# Substitutions in a minibinder against holo-[acyl-carrier-protein] synthase

The target was bacterial holo-[acyl-carrier-protein] synthase.

Target sequence: MVGIDIVDIARISGILERHGERFLGKVFTPREIDYARGRKKSMEQSLAGRFAAKEAFMKASGRRLAFTDIEVLSQAGRPFIMFRGNRYDEVSISHEKSYAVSVVIRKDVKKGDI

Starting binder sequence: SKEAIEEIKRLMKEIEEIMKEIEEGDDDPKKLIRRLIRLKRKLLKLLKELSDSGEDDEEVVEIAREVLPIMRRVAKVLAKFGGDDDN

Folding the sequences together gives this model.
Amino acid sequence: MVGIDIVDIARISGILERHGERFLGKVFTPREIDYARGRKKSMEQSLAGRFAAKEAFMKASGRRLAFTDIEVLSQAGRPFIMFRGNRYDEVSISHEKSYAVSVVIRKDVKKGDI
Amino acid sequence: SKEAIEEIKRLMKEIEEIMKEIEEGDDDPKKLIRRLIRLKRKLLKLLKELSDSGEDDEEVVEIAREVLPIMRRVAKVLAKFGGDDDN
């Protein structure tokens, strides 16, 4: 299945302004937050990309999942997802001025639930 | 729809041609990079519309599998020649 999502970066900015960083722990894992902070002025762009990837992963899974169970990481500048001890490499994140886009493909995931 | 899938295929070919021109060109690639970014945006928007329609799920998965390696290559080209991308 394929999931695609588009996230307005200003949405992340608004959440940070209204609710502070404590709210981020409800959506993002500590590793994701630490990675985004290392991006400095690109932090909100990075968080928007991870949010889009989580939403795209849920769409590709055909059901709602907890945001913090879907961990979006990077290795050598390439995104991947960890979910329930499994690694998913068919992930792309693209950024523009105002928004982030993610494409996620889940192949046959017969064992992805175990 | 079949029309959206054919447009995505056409865009993929055009994107690959532009990336070759950027990588092999002796000229300033700025115009080619702007066109590459515009075509990337168009491709991803069409793929999202096709995915959201819920029709032809098998064909959508097949075309998305072809799109992913192209997007990874686009990210590498942009990083090397004048773009900034988090892929």
């Amino acid at each position: 299945m394929v999931g695609i999502d588009i996230v307005d970066i200003a949405r992340i900015s608004g959440i940070l302004e209204r609710h502070g960083e404590r709210f981020l722990g409800k959506v993002f894992t500590p590793r994701e937050i630490d990675y985004a902070r290392g991006r400095k002025k690109s932090m909100e762009q990075s968080l928007a990309g991870r949010f889009a990837a989580k939403e795209a992963f849920m769409k590709a899974s055909g059901r709602r999942l907890a945001f913090t169970d879907i961990e979006v990481l990077s290795q050598a500048g390439r995104p991947f997802i960890m979910f329930r001890g499994n690694r998913y490499d068919e992930v792309s994140i693209s950024h523009e001025k105002s928004y982030a886009v993610s494409v996620v493909i889940r192949k046959d995931v017969k064992k992805g639930d175990i | 729809s079949k029309e959206a899938i054919e447009e995505i295929k056409r865009l993929m070919k055009e994107i690959e041609e532009i990336m070759k021109e950027i990588e092999e060109g002796d000229d300033d690639p700025k115009k080619l990079i702007r066109r590459l970014i515009r075509l990337k945006r168009k491709l991803l928007k069409l793929l999202k519309e096709l995915s959201d329609s819920g029709e032809d799920d098998e064909e959508v998965v097949e075309i998305a599998r072809e799109v992913l390696p192209i997007m990874r290559r686009v990210a590498k080209v942009l990083a090397k020649f004048g773009g900034d991308d988090d892929n």

All structures and binding changes were predicted by a computational model, not measured.

## 1. D86E

D86E was predicted to make the binder bind better than the starting design, the first reference. In the binder's C-terminal tail, D86 had hydrogen-bonded to target Y35 and formed salt bridges with target R39 and R50. E86 kept only the R50 bridge of these, but still lay against target H95, reached target P79 and made a backbone hydrogen bond with target I93. The extra methylene may have let the tail settle while still reaching the arginine. This mutant became the reference.

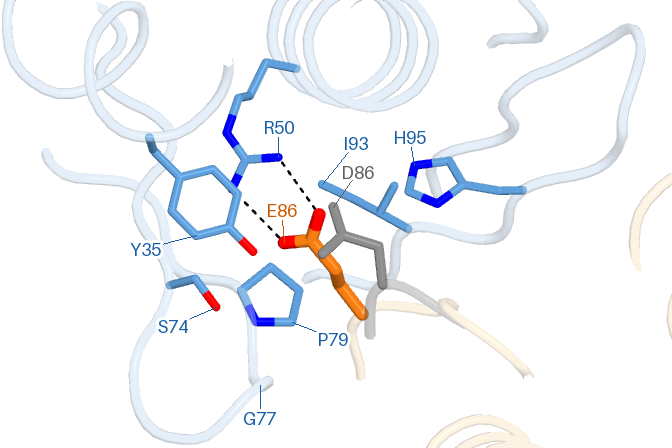
D86E, with the old side chain gray, the new one orange and target residues, including R50, P79, I93 and H95, blue. In every panel, a dashed line is a polar contact in that particular model; the description keeps to bonds found in a majority of the models.

## 2. I37V and S51F

Against the reference, I37V with S51F was predicted to be far weaker, and the model could not place it with confidence. On binder helix 2, I37 had only grazed target E96, whereas S51 had touched target I4 and hydrogen-bonded to the backbone of target V2. Phenylalanine loses that hydroxyl and may have been too bulky, though neither substitution was tested alone.

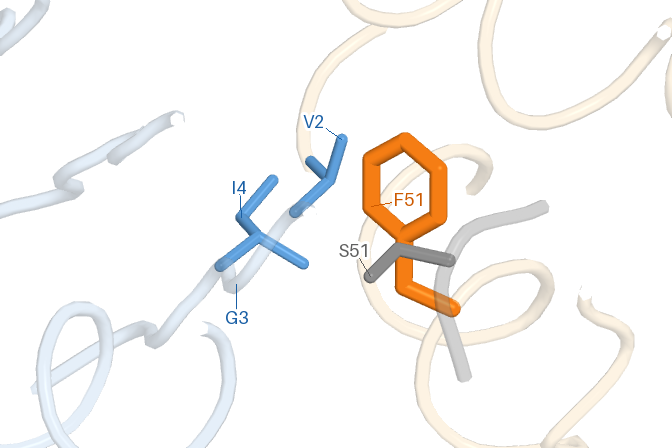
S51F beside target V2, G3 and I4.

## 3. K48R

By the model's reckoning, K48R gave a weaker binder than the reference. K48, on binder helix 2, had rested against target I4 and I6, close to the like charge of target K59. Arginine kept the charge but lost the I6 contact, and binder S51 and V61 also lost packing. Its broad guanidinium group may have fitted this nonpolar patch less well.

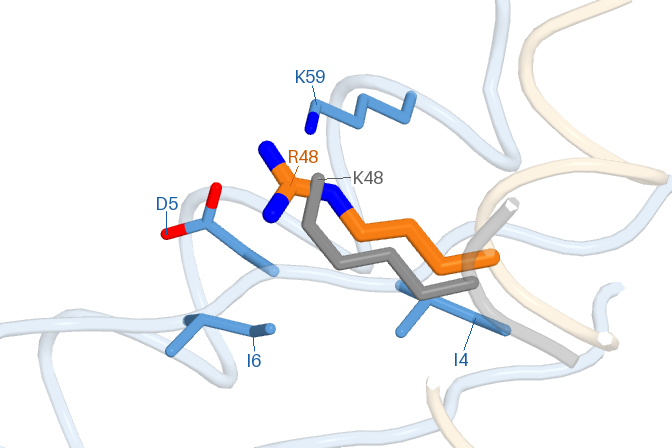
K48R with target I4, D5, I6 and K59.

## 4. L44W

With L44W, predicted affinity fell relative to the reference. L44, on binder helix 2, had touched target V101. Tryptophan also reached target V103 and hydrogen-bonded to target S94, but binder L47 lost its own contact with V103. The large ring may have gained contacts at its neighbor's expense.

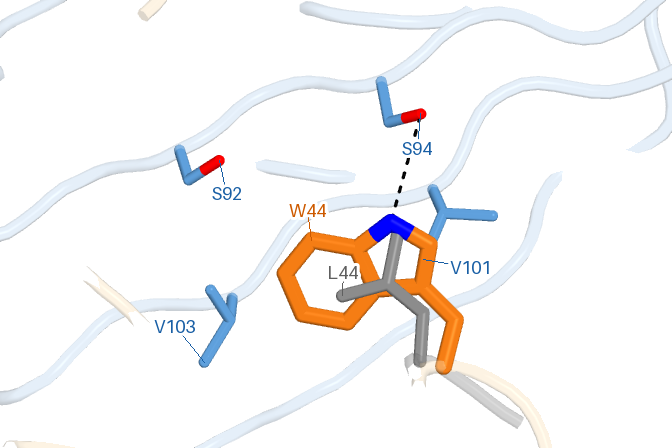
L44W against target S92, S94, V101 and V103.

## 5. K48E and N87D

Together, K48E and N87D made predicted binding worse. Binder E48 still lay on target I4 and I6, but exchanged one like-charged target neighbor, K59, for another, D5. In the binder's tail, D87 gave up asparagine's hydrogen bonds with target G77, S92 and I93 for salt bridges with target R39 and R50. Either exchange could have caused the decline.

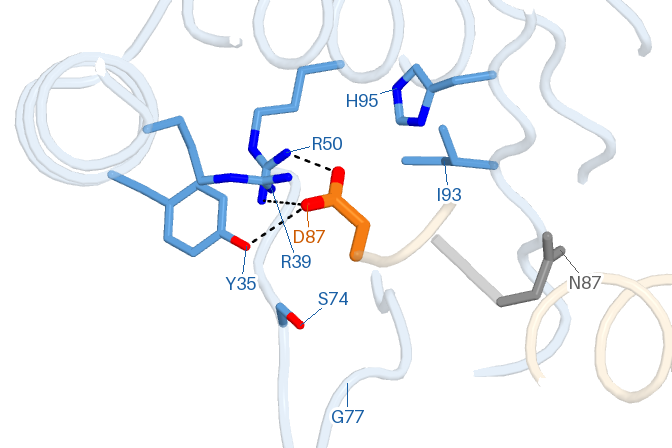
N87D near target R39, R50, G77 and I93, with the old binder laid onto the new pose.

## 6. L68W

L68W came out far weaker than the reference in the prediction, with no reliable bound arrangement. L68, on binder helix 3, had nestled among target E90, S92, V103 and I105. That space probably could not hold an indole ring.

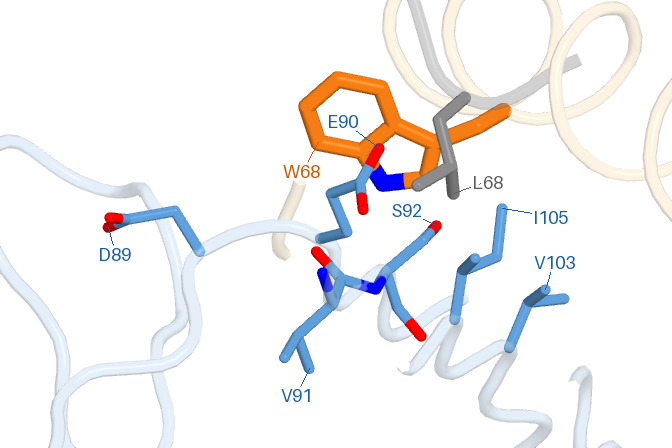
L68W among target E90, S92, V103 and I105.

## 7. V61E and R72Y

The model rated the mutant carrying V61E and R72Y a stronger binder than the reference. On binder helix 3, E61 kept valine's contact with target V2, reached target I105 and hydrogen-bonded to the backbone of target M1. Binder Y72 lost arginine's hydrogen bond to the backbone of target D89, but stayed against target R78 without bringing a second positive charge. Added reach and relieved repulsion could both have helped, and both substitutions were carried forward.

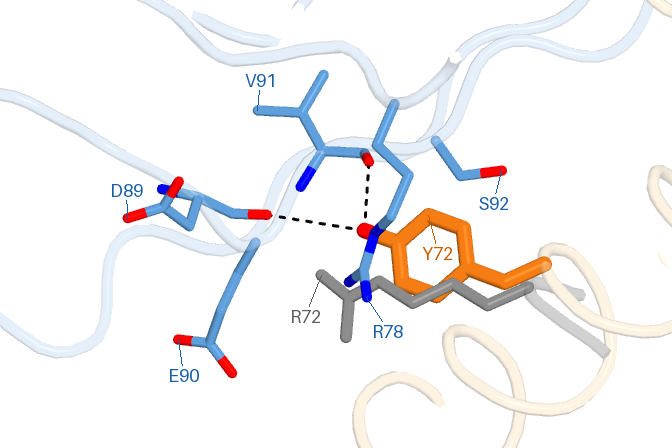
R72Y beside target R78 and D89.

## 8. K48E and L68K

For K48E with L68K, predicted affinity fell far below the reference, and no credible complex emerged. Binder K48 had covered target I4 and I6, while binder L68 had sat on a patch including target V103 and I105. Since the earlier mutant containing K48E had still docked, burying a charge at position 68 was the likelier cause.

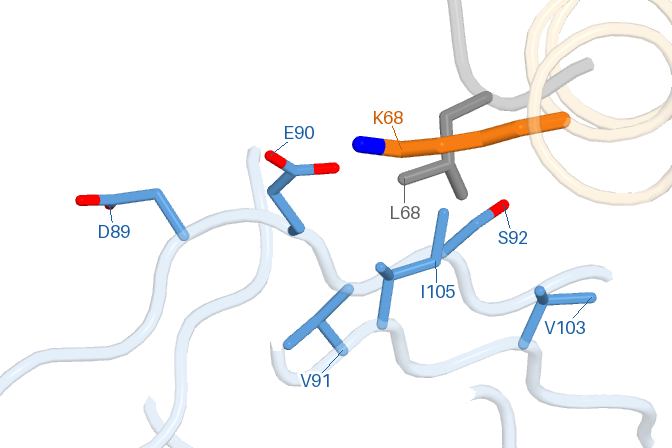
L68K among target E90, S92, V103 and I105.

## 9. L47K and R65D

L47K and R65D made modelled binding far worse, leaving the binder's placement uncertain. On binder helix 2, L47 had contacted target I4 and V103; on helix 3, R65 had touched target I105 and formed a salt bridge with target E90. A charge on the nonpolar patch and an acid facing E90 were both plausible penalties, but their effects could not be separated.

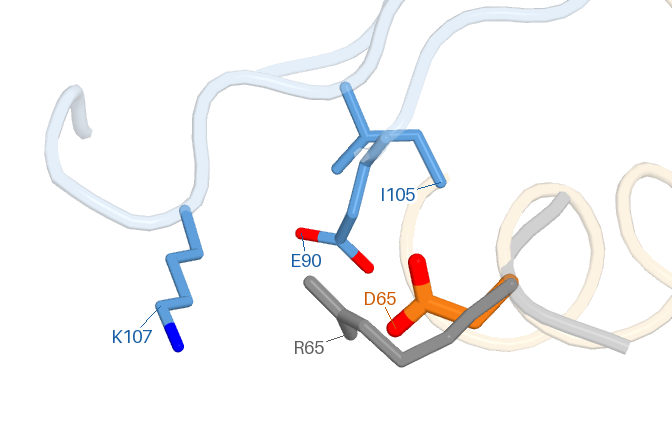
R65D near target E90, I105 and K107, with the mutant laid onto the earlier design's pose.

## 10. S51T and L78K

Compared with the reference, S51T with L78K was computed to be stronger. At binder position 51, threonine added a methyl group and shifted the contact from target I4 to V2. On binder helix 3, L78 had lacked a steady partner, whereas K78 hydrogen-bonded to the backbone of target H95. Binder M71 also gained contacts with target S92 and I93. Neither substitution could be credited alone, and the pair entered the reference.

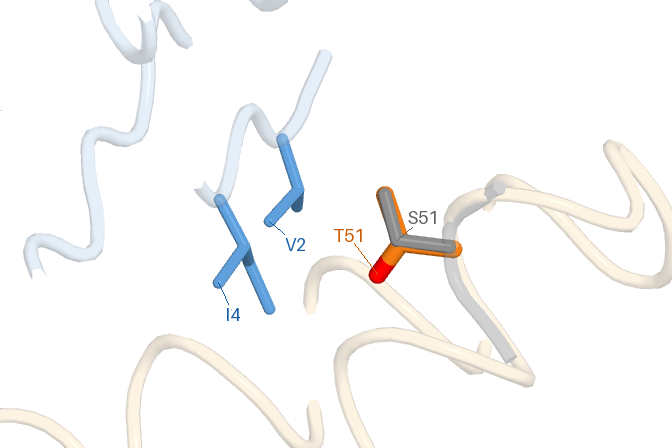
S51T with target V2 and I4.

## 11. K48I

By the model's estimate, K48I gave a far weaker binder than the reference. Isoleucine preserved the packing against target I4 and I6 and removed the like charge near target K59, so the local contacts did not explain the result. Farther away, binder D57 lost its salt bridge with target K111, and binder M71 lost contact with target I93 and S94.

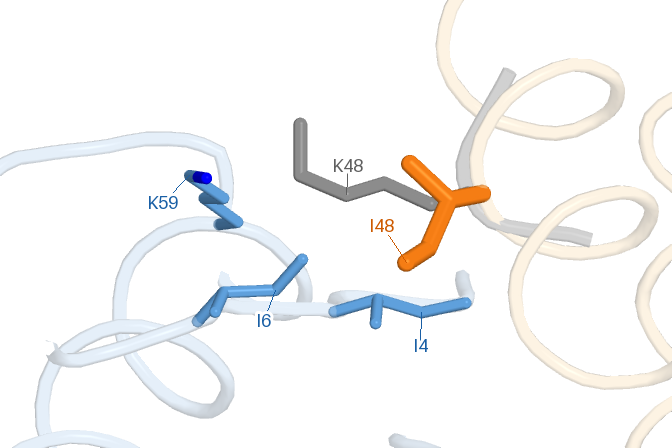
K48I with target I4, I6 and K59.

## 12. K48R

When K48R was tried on the updated reference, predicted affinity fell again. This time arginine retained both target I4 and I6, still near target K59, so losing I6 could not be the general explanation. The bridge from binder D57 to target K111 disappeared, but the preference for lysine remained largely unexplained.

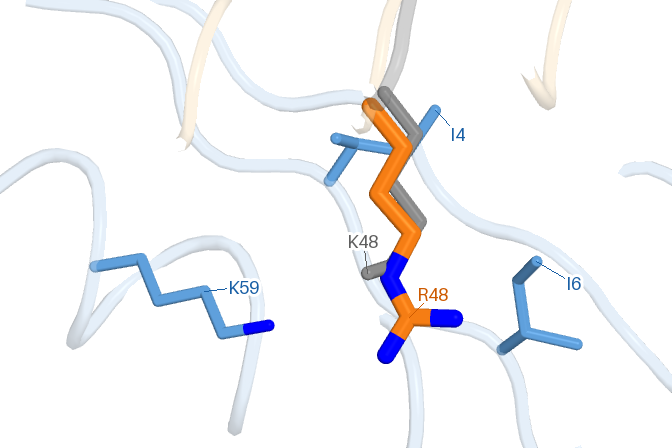
K48R beside target I4, I6 and K59.

## 13. Y72Q

Y72Q was predicted to make binding far worse. Glutamine hydrogen-bonded to the backbones of target D89 and V91 but abandoned tyrosine's packing against target R78. Aromatic rings pair well with arginine, and that contact was probably worth more than hydrogen bonds that must compete with water.

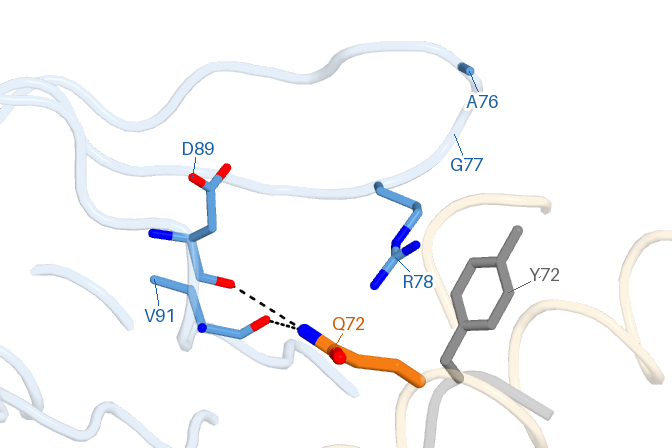
Y72Q near target R78, D89 and V91.

## 14. E61H

Set against the reference, E61H was modelled as far weaker. Histidine touched target M1, V2 and I105 but lost glutamate's hydrogen bond to the M1 backbone, and the bridge from binder D57 to target K111 broke. Since valine had also lacked that hydrogen bond, a carboxylate may suit the start of the target chain better than packing alone.

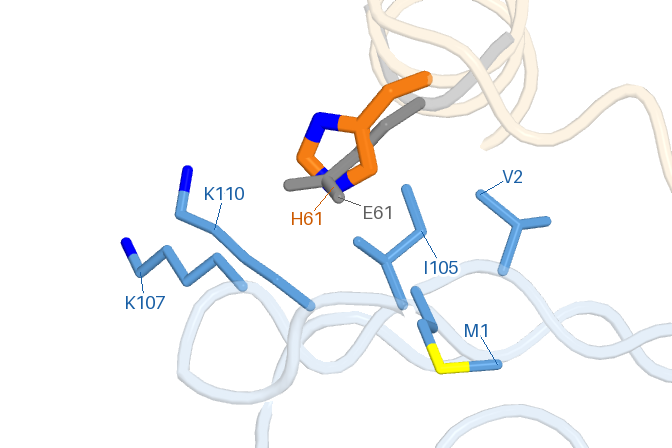
E61H with target M1, V2 and I105.

## 15. K40E

The model judged the K40E mutant a stronger binder than the reference. On binder helix 2, glutamate kept lysine's hydrogen bond to target S94, but turned a salt bridge with target E96 into a like-charge pairing. Binder R41 also lost its bridge to E96, while binder K78 gained one and binder I37 settled against E96. This rearrangement may have outweighed the local repulsion. K40E was carried forward.

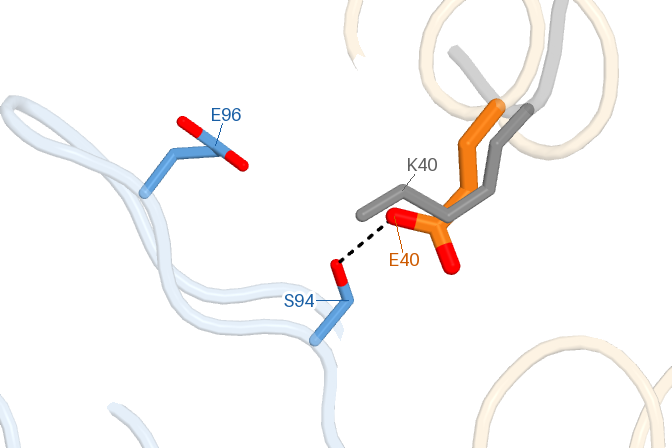
K40E beside target S94 and E96.

## 16. D57E and D85S

With D57E and D85S, predicted affinity stayed about level with the reference. On binder helix 3, E57 leaned on target K111, which D57 had by then only brushed. In the tail, S85 lost aspartate's salt bridge with target R39. The effects may have been small or may have cancelled, and the reference was kept.

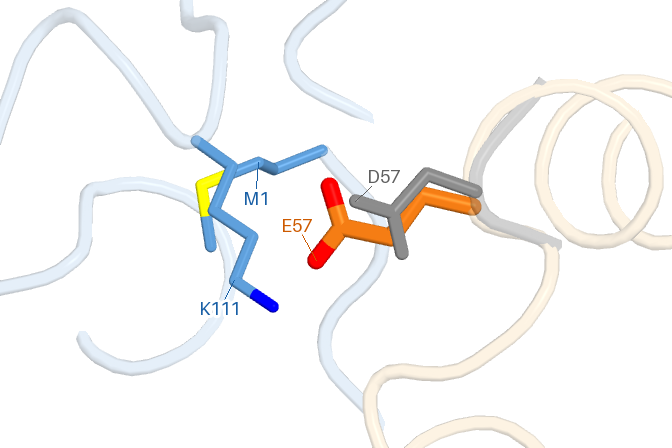
D57E near target M1 and K111.

## 17. T51V and N87Y

T51V and N87Y made little difference to predicted binding. Binder V51 touched target V2 and I4 just as the similarly shaped threonine had. At the binder's tip, N87 had contacted target P79 and hydrogen-bonded to the backbone of target I93; Y87 instead hydrogen-bonded to target Y35, S74 and H95. Binder D84 and D85 lost their bridges to target R39, possibly offsetting any gain. Neither substitution was kept.

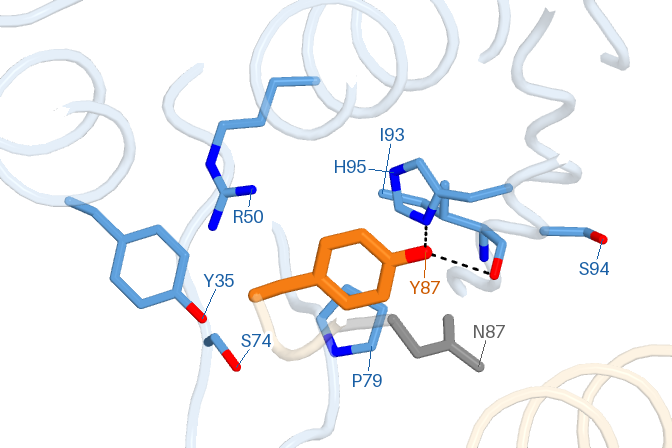
N87Y near target Y35, S74, I93 and H95, with the old binder laid onto the new pose.

## 18. N87V

N87V was predicted to be roughly equivalent to the reference, which stayed unchanged. Valine lost asparagine's contacts with target P79 and I93 and scarcely reached target H95, suggesting that the binder's last side chain contributed little at this stage.

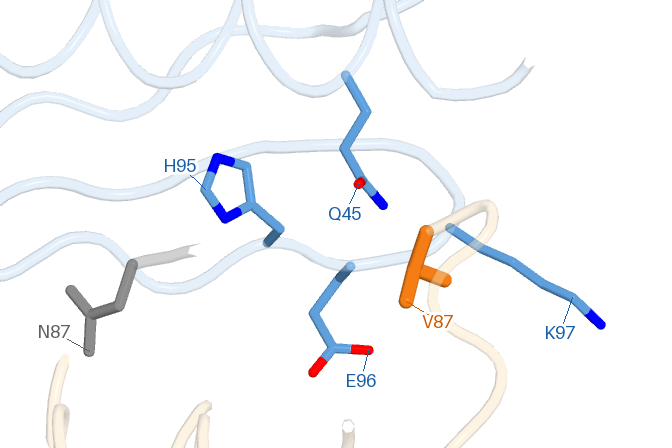
N87V with target Q45, H95, E96 and K97.

## What the predictions favor

The best design was mutant 15, carrying K40E, S51T, V61E, R72Y, L78K and D86E. It was predicted to bind far better than the start, with a confidently modelled interface.

Final binder sequence: SKEAIEEIKRLMKEIEEIMKEIEEGDDDPKKLIRRLIRLERKLLKLLKELTDSGEDDEEVEEIAREVLPIMYRVAKVKAKFGGDDEN

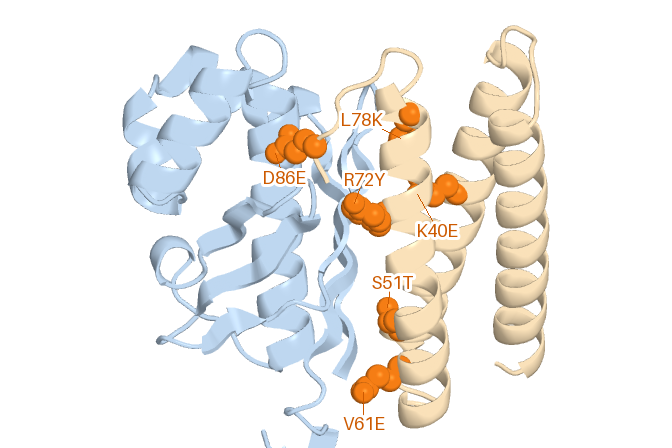
The final complex, with the target pale blue, the binder pale orange and side chains that differ from the start as orange spheres.

The predictions favored moderately sized nonpolar side chains over the target's strand residues V2, I4, V101, V103 and I105. Binder L44, L47, A64, L68 and M71 supplied these, with a small residue such as threonine or valine at 51. Around this core, they favored lysine at binder position 48, glutamate at 61 for the target M1 backbone, and tyrosine at 72 against target R78. Binder E40 and K78 suited the region from target S94 to E96, and binder R65 paired with target E90. An acidic tail containing E86 met target R39 and R50, while binder position 87 appeared tolerant.

The predictions argued against tryptophan at binder positions 44 and 68, and against the replacements tried for K48, E61 and Y72, even where contacts survived or new ones formed. Less certainly, because the evidence came from paired substitutions, they also disfavored bulk at 51, charge at 47 or 68, and an acid at 65.